Interviewer: The target is a type II toxin-antitoxin system HicB family antitoxin from unclassified Quinella.

Target sequence: MKYVYPAIFRKDKEMKDTWCVEFPDVAGAATYGYSLYEALEMAEDALNGIMVMWEDFKAGKSNLPMNNRIVEPTPIEQVKAEPDEFSTSAFVTLIKADTDAYRKLYLNND

Starting minibinder: MFEDSGGKRRVRGTVKDADGNEVHVVIFSKLPEISEELLEKVVEIVEEEVRRGAKRIVPVSLDDRQLFIHFPKPDRVAVVIE

A model of the two together, with the target as the first chain:
């Protein structure tokens, strides 16, 4: 399936060019990259991975407790992105996922 | 290898993979703080998953919590403590 979720990117105070990424609506999907480009790639990978787990849980293919971990995407204009105690700046962007493509590339999806 | 977790909900450190290469770790937590006891348990799990060559994203149950371990690159790991 295809998904679009908002993600918060926070620039780390201490590590050069490092961005931490969290998803307000997708529990378990947090990651980081050593450049903005890499952080965007890592965010897409993390989102795909979690959404695959969610799909398998909904289909009864997995006992992993994914209930209440994934909610509907918050509209991007309603997501507040502020720096935390570990970051100097923050912004919000949209991250897309395609779990059918992800499964085909990385998983033995039967 | 890990920074002191005292009063923090995000912790950084390193572990070694099966070949002795350094792997960077960032731990993200929903908790306001990560206790030293919890940190030790999480680090053991991360070391095990790194040594076995885990890839992409791995769920691991720890006590009453759920961990999600993202392997975006061979030299780094992101851990989410739910």
């Amino acid at each position: 399936m295809k998904y679009v979720y908002p993600a918060i990117f926070r620039k780390d105070k201490e590590m050069k060019d490092t961005w931490c990424v969290e998803f307000p609506d997708v529990a378990g999907a947090a990651t980081y990259g050593y450049s903005l480009y890499e952080a965007l790639e890592m965010a897409e990978d993390a989102l795909n991975g979690i959404m695959v787990m969610w799909e398998d849980f909904k289909a009864g293919k997995s006992n992993l407790p994914m209930n209440n971990r994934i909610v509907e995407p918050t509209p991007i204009e309603q997501v507040k992105a502020e720096p935390d105690e570990f970051s100097t700046s923050a912004f919000v962007t949209l991250i897309k996922a395609d779990t059918d493509a992800y499964r085909k590339l990385y998983l033995n999806n039967d | 290898m890990f920074e002191d977790s005292g009063g923090k909900r995000r912790v950084r450190g390193t572990v070694k993979d099966a070949d002795g290469n350094e792997v960077h770790v960032v731990i993200f937590s929903k908790l306001p703080e990560i206790s030293e006891e919890l940190l030790e348990k999480v680090v053991e799990i991360v070391e095990e998953e790194v040594r076995r060559g885990a890839k992409r994203i791995v769920p691991v149950s720890l006590d009453d919590r759920q961990l999600f371990i993202h392997f975006p690159k061979p030299d780094r790991v992101a851990v989410v403590i739910e």

Designer: All structures and binding outcomes here are computed, not measured.

Interviewer: What do V58T and F68E do to the binder?

Designer: The mutant is predicted to bind worse. On strand 5, F68 lies against the target's G28, I50, M53, M66 and R69. Glutamate pairs with R69 but leaves the nonpolar side chains, probably a poor trade. Position 58 hardly reaches the target.

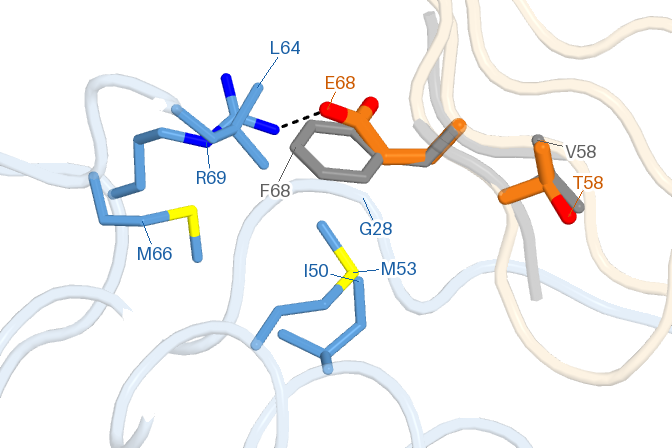
F68E and V58T near target I50, M53 and R69, with old side chains gray, new ones orange and target residues blue. Here and below, any dashes link polar atoms that lie close in one sampled model; the text follows the consensus of the predictions, so the two can differ.

Interviewer: And I45V, F68V and E82V?

Designer: The calculation sees little difference, so the parent stays. V68 reaches only target G28, and V82 gives up a salt bridge to R69 and a hydrogen bond to G28. Binder position 45 is off the interface. The contacts don't explain why these losses are tolerated.

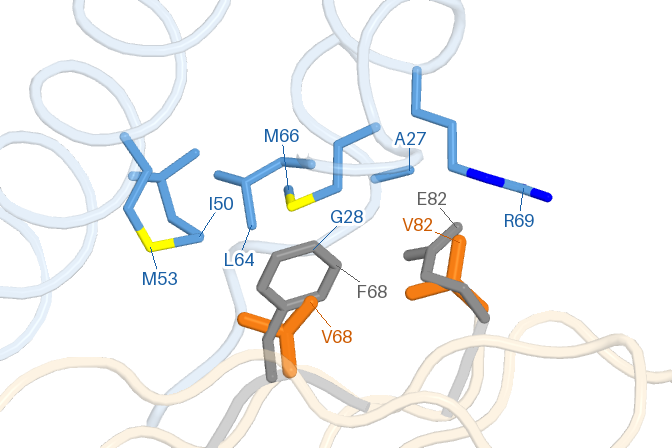
F68V and E82V near target G28, I50 and R69.

Interviewer: What about K73D, R76L and A78D?

Designer: They are strongly disfavored by the calculation, which finds no reliable binding arrangement. In the parent, K73 meets target M42, R76 pairs with E38, and A78 sits against T31 and Y32. Losing that pair or burying an aspartate could be responsible.

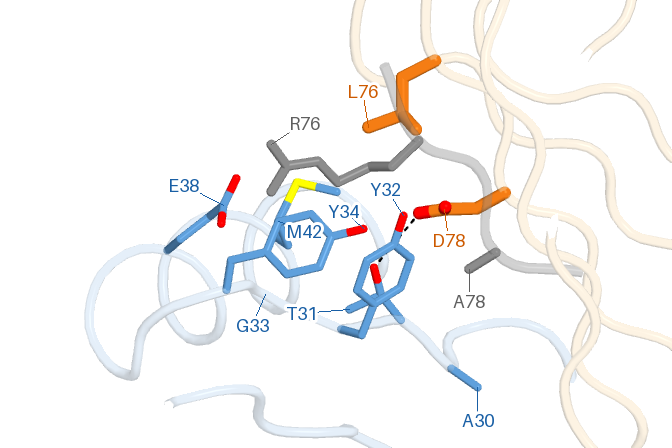
A78D and R76L with target T31, Y32 and E38.

Interviewer: R12H with F28Y?

Designer: Predicted binding is about level with the parent's. H12 trades a salt bridge with target D12 for a hydrogen bond to E14 and contact with M15. Y28 keeps the ring's contacts and hydrogen-bonds to the T31 backbone, while binder R10 switches from E22 and D84 to D12. Gains and losses may cancel.

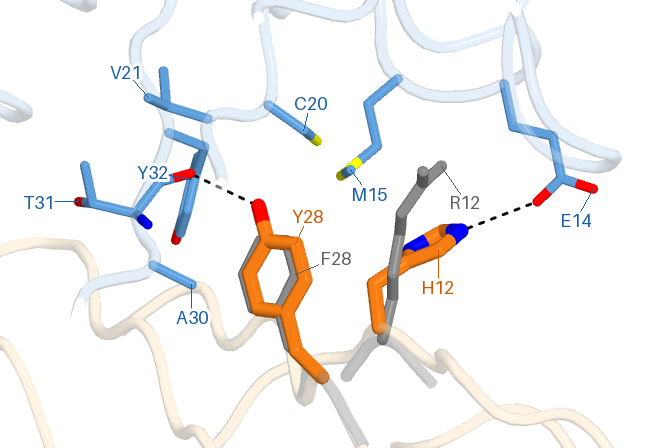
F28Y and R12H near target E14, M15 and T31.

Interviewer: How do R56I and I57W fare?

Designer: This mutant is predicted to bind worse. I56 retains target Y102 and Y106 and adds L107, while W57 adds A46 along the helix. However, binder H70 loses its hydrogen bond to T31, and R10 and F28 leave E22. The bulky indole may unsettle the fit.

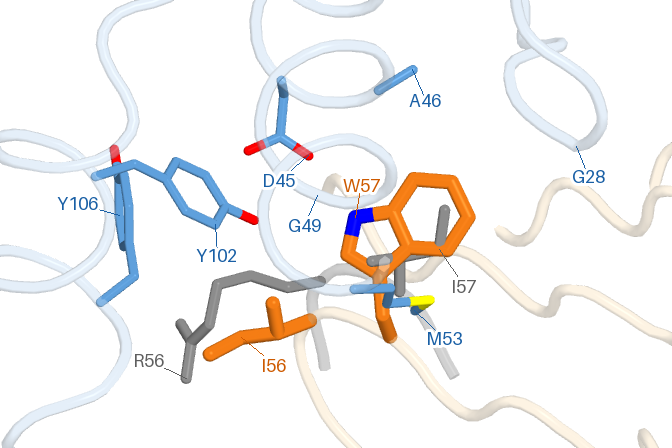
I57W and R56I near target A46, G49 and Y106.

Interviewer: And I57M with P59A?

Designer: The pair is favored by the calculation and becomes the parent. On strand 4, M57 keeps target G49, I50 and M53 and adds A46, while A59 retains proline's contacts with M53 and L64. Flexible methionine may fit the helix more easily than tryptophan, and alanine may suit a strand better than proline, but neither replacement is isolated.

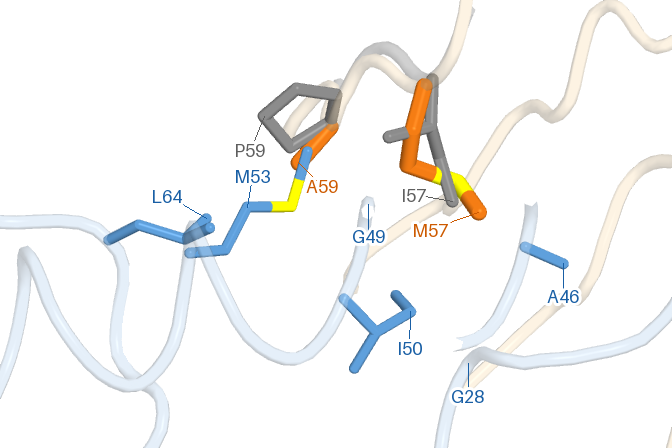
I57M and P59A near target A46, M53 and L64.

Interviewer: What happens with R56W and F68R?

Designer: Binding is predicted to be worse. W56 spreads over the target's helices but forfeits the salt bridge R56 makes with D45 in this parent. R68 hydrogen-bonds to the target's P65 backbone, yet loses M53 and brings its charge near R69, where repulsion is plausible.

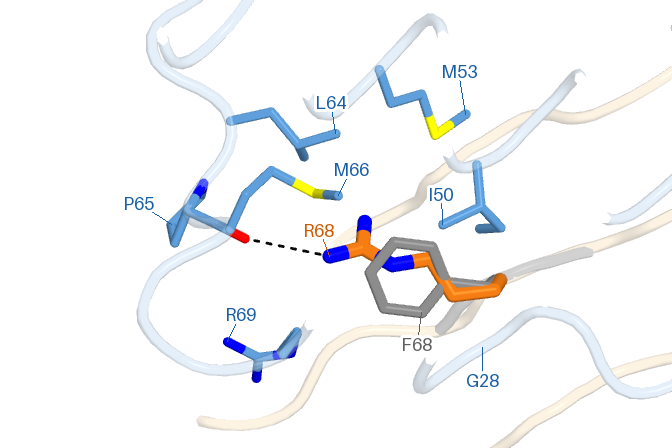
F68R near target M53, P65 and R69.

Interviewer: F68I together with H70M?

Designer: The calculation strongly disfavors them. I68 contacts only target I50, and M70 only A46. Gone are histidine's hydrogen bonds to T31 and D45, which methionine cannot replace. Since a mutant with V68 held level, I suspect position 70, though this pair cannot prove it.

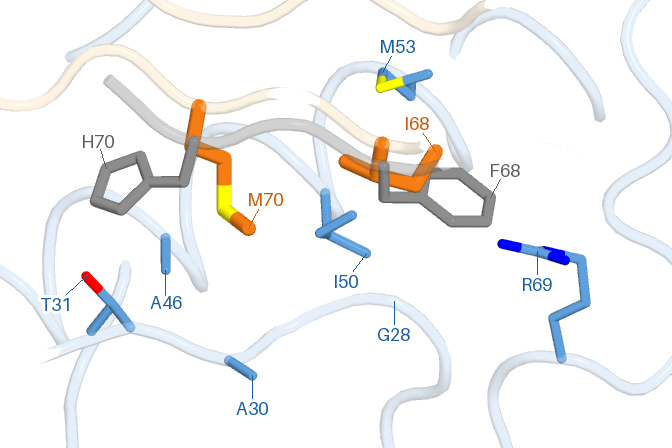
H70M and F68I near target T31, A46 and I50.

Interviewer: How about R10V, M57H and V58Y?

Designer: That mutant is disfavored. On strand 2, V10 drops the salt bridges to target E22 and D84, though binder R9 steps in. H57 hydrogen-bonds to Y102 but leaves A46, I50 and M53, perhaps being too polar for that surface. Y58 only grazes M53.

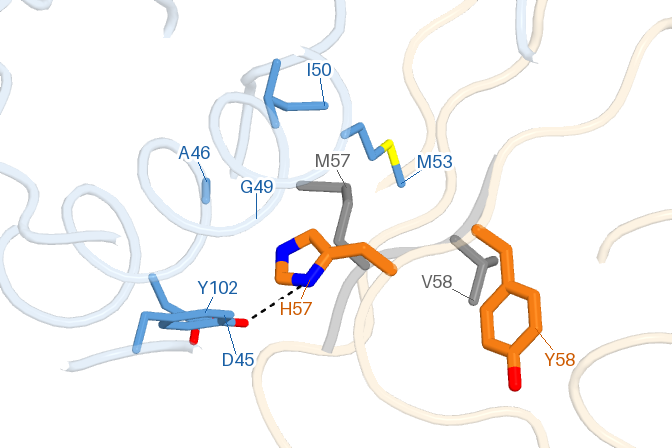
M57H and V58Y near target I50, M53 and Y102.

Interviewer: And R10Q, R56E and K73R?

Designer: They are predicted to bind worse than the parent. Q10 keeps target F86 but loses the salt bridges to E22 and D84, and E56 cannot pair with D45. R73 gains bridges to E38 and E41, apparently too little compensation on this acidic surface.

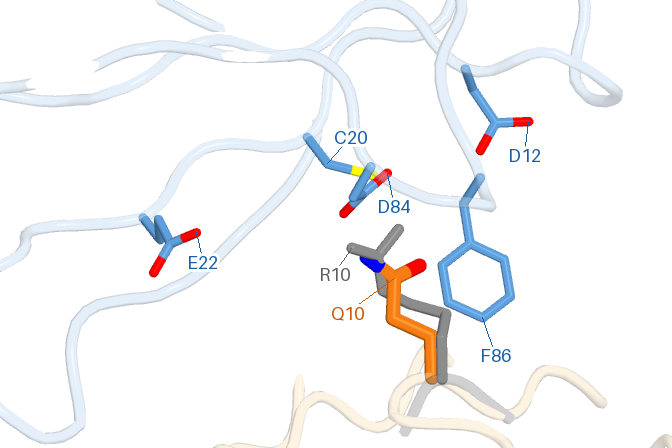
R10Q near target E22, D84 and F86.

Interviewer: What of H24Y, F68L and E82H?

Designer: The calculation disfavors the combination. Y24 keeps the backbone hydrogen bond to target Y32 and adds M15. L68 loses M53, M66 and R69, while H82 touches R69 without a salt bridge. Those losses may matter, although similar ones were tolerated with valines.

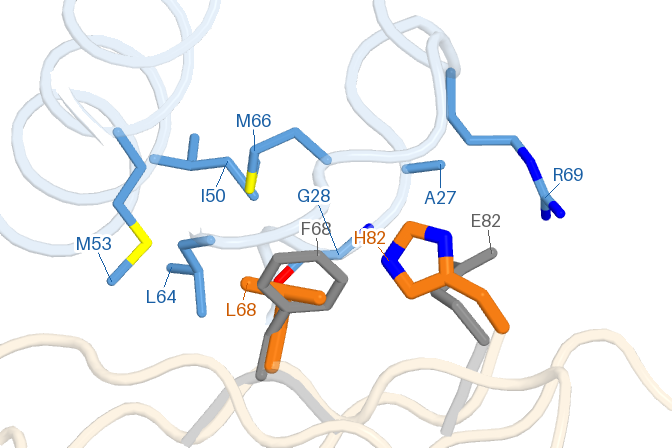
F68L and E82H near target G28, M66 and R69.

Interviewer: V77E with E82Y?

Designer: Predicted binding is far worse, and the binder shifts position. V77, on strand 6, makes a backbone hydrogen bond to target Y32, whereas E77 ends up near the like-charged D45. Y82 finds no lasting partner. The strand pairing seems to be disrupted, though either replacement could be responsible.

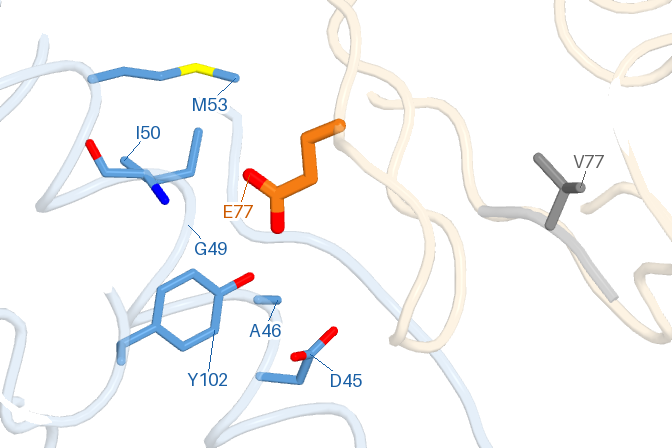
V77E near target D45, G49 and M53, with the old binder laid onto the new pose.

Interviewer: And R10W with E82L?

Designer: These are heavily disfavored, and the binder is displaced. W10 has no charge for target E22 and D84, L82 leaves A27, G28 and R69, and binder H24 loses its backbone bond to Y32. Removing both polar anchors together may let the sheet slip.

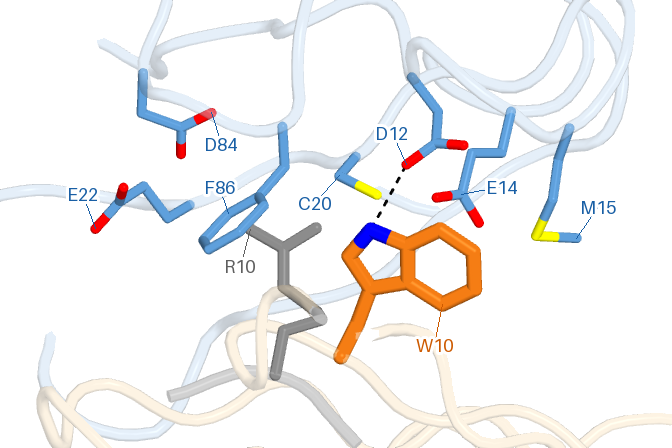
R10W near target E22, D84 and F86.

Interviewer: What do V26I, Q66E and V80S give?

Designer: A mutant predicted to bind better, which becomes the parent. I26 stays against target Y32. E66 adds L64 to its contacts with P65 and R69, while binder E82 loses its R69 salt bridge. Where V80 simply rested on target G28 and A30, S80 hydrogen-bonds to their backbone. Satisfying those polar groups may help, but the credit is shared.

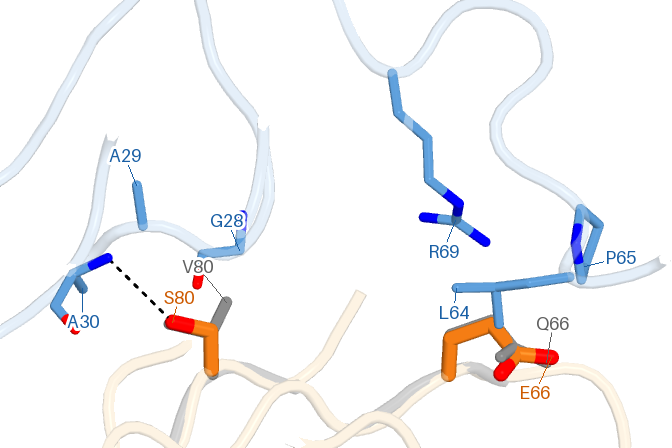
V80S and Q66E near target G28, A30 and R69.

Interviewer: A59L and K73R?

Designer: The prediction hardly moves. L59 adds target P65 to M53 and L64, and R73 bridges to E38 and E41, while binder R12 loses D12 and F28 loses E22. The extra contacts bring no evident net gain, so neither replacement is kept.

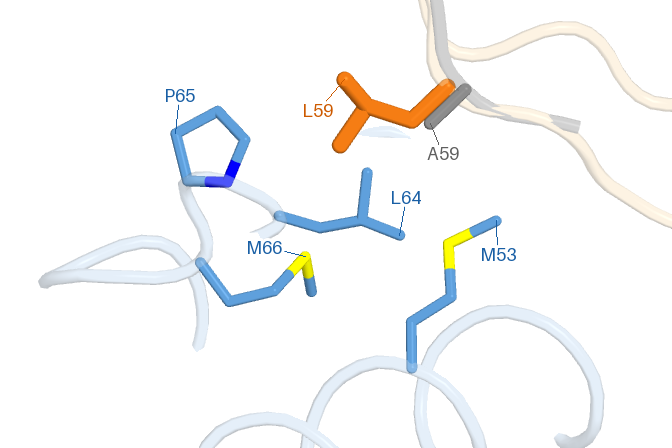
A59L near target M53, L64 and P65.

Interviewer: What about R52K and P72V?

Designer: The calculation neither favors nor disfavors them, and the parent stays. Binder position 52 is on a helix, off the interface. In a loop, V72 keeps proline's contact with target M42 and adds Y32, suggesting either small nonpolar residue serves.

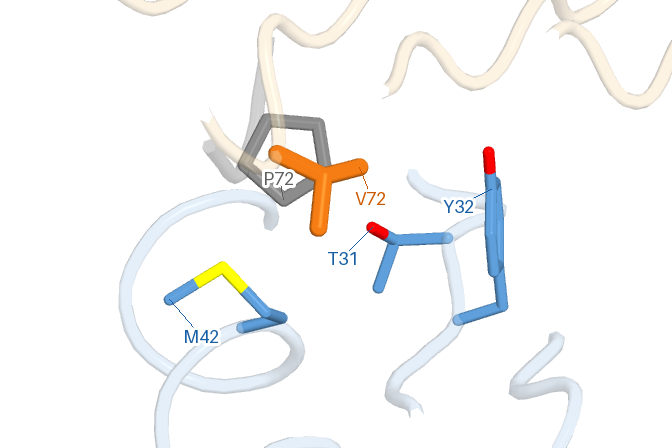
P72V near target Y32 and M42.

Interviewer: And K73E with V77L?

Designer: Predicted binding is essentially unchanged. E73 leaves target M42 and approaches the like-charged E38, seemingly at little cost. L77 preserves the hydrogen bond to Y32, which needs only the backbone. The parent stands.

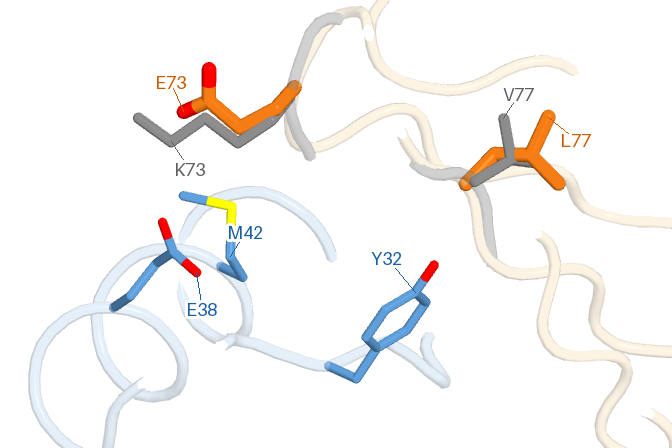
K73E and V77L near target Y32, E38 and M42.

Interviewer: D75E and A78M?

Designer: The mutant is predicted to bind much worse, with the binder repositioned. Position 75 has no stable target contact either way. A78 fits against target T31 and Y32, but M78 loses both. As with aspartate, the likely problem is too little room.

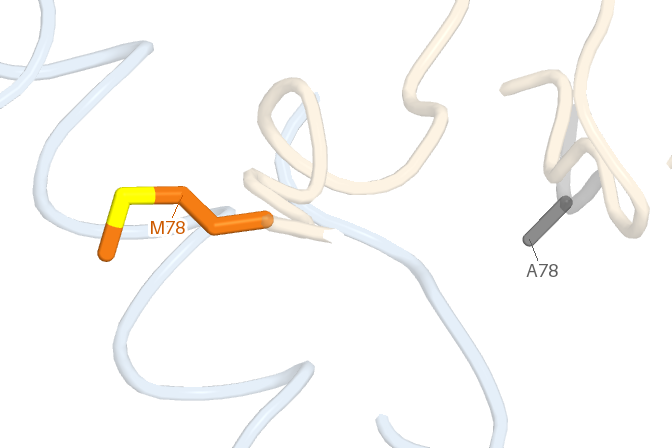
A78M, with the old binder laid onto the new pose and no target residue close enough to draw.

Interviewer: Which design comes out best overall?

Designer: The one carrying V26I, I57M, P59A, Q66E and V80S. It is predicted to bind better than the start, with a confidently modelled interface.

Its sequence: MFEDSGGKRRVRGTVKDADGNEVHVIIFSKLPEISEELLEKVVEIVEEEVRRGAKRMVAVSLDDRELFIHFPKPDRVAVSIE

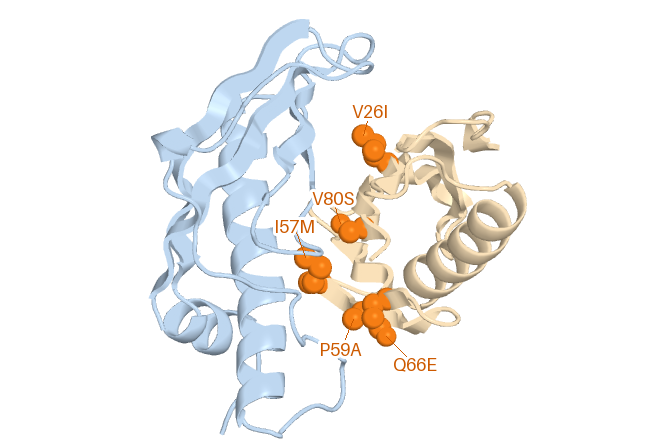
The final complex, with the target pale blue, the binder pale orange and side chains that differ from the start as orange spheres.

Interviewer: So what does this target want from a binder?

Designer: The predictions favor a sheet that hydrogen-bonds to target Y32 through the backbone of binder positions 24 and 77. Around it, they favor an aromatic ring at 28, a tiny A78, and polar H70 and S80 to meet the target's hydrogen-bonding groups. M57, A59 and F68 cover the nonpolar surface around target I50 and M53, although one mutant tolerates valine at 68. Binder R10, R56 and R76 complement target E22 and D84, D45, and E38 respectively, while E66 lies beside R69. Positions 59, 72 and 73 look permissive.

Most replacements come in groups, so individual blame is uncertain. Still, the predictions argue against enlarging 78, charging 68 or 77, putting rings at 57, and stripping the polar groups from 10, 56 or 70.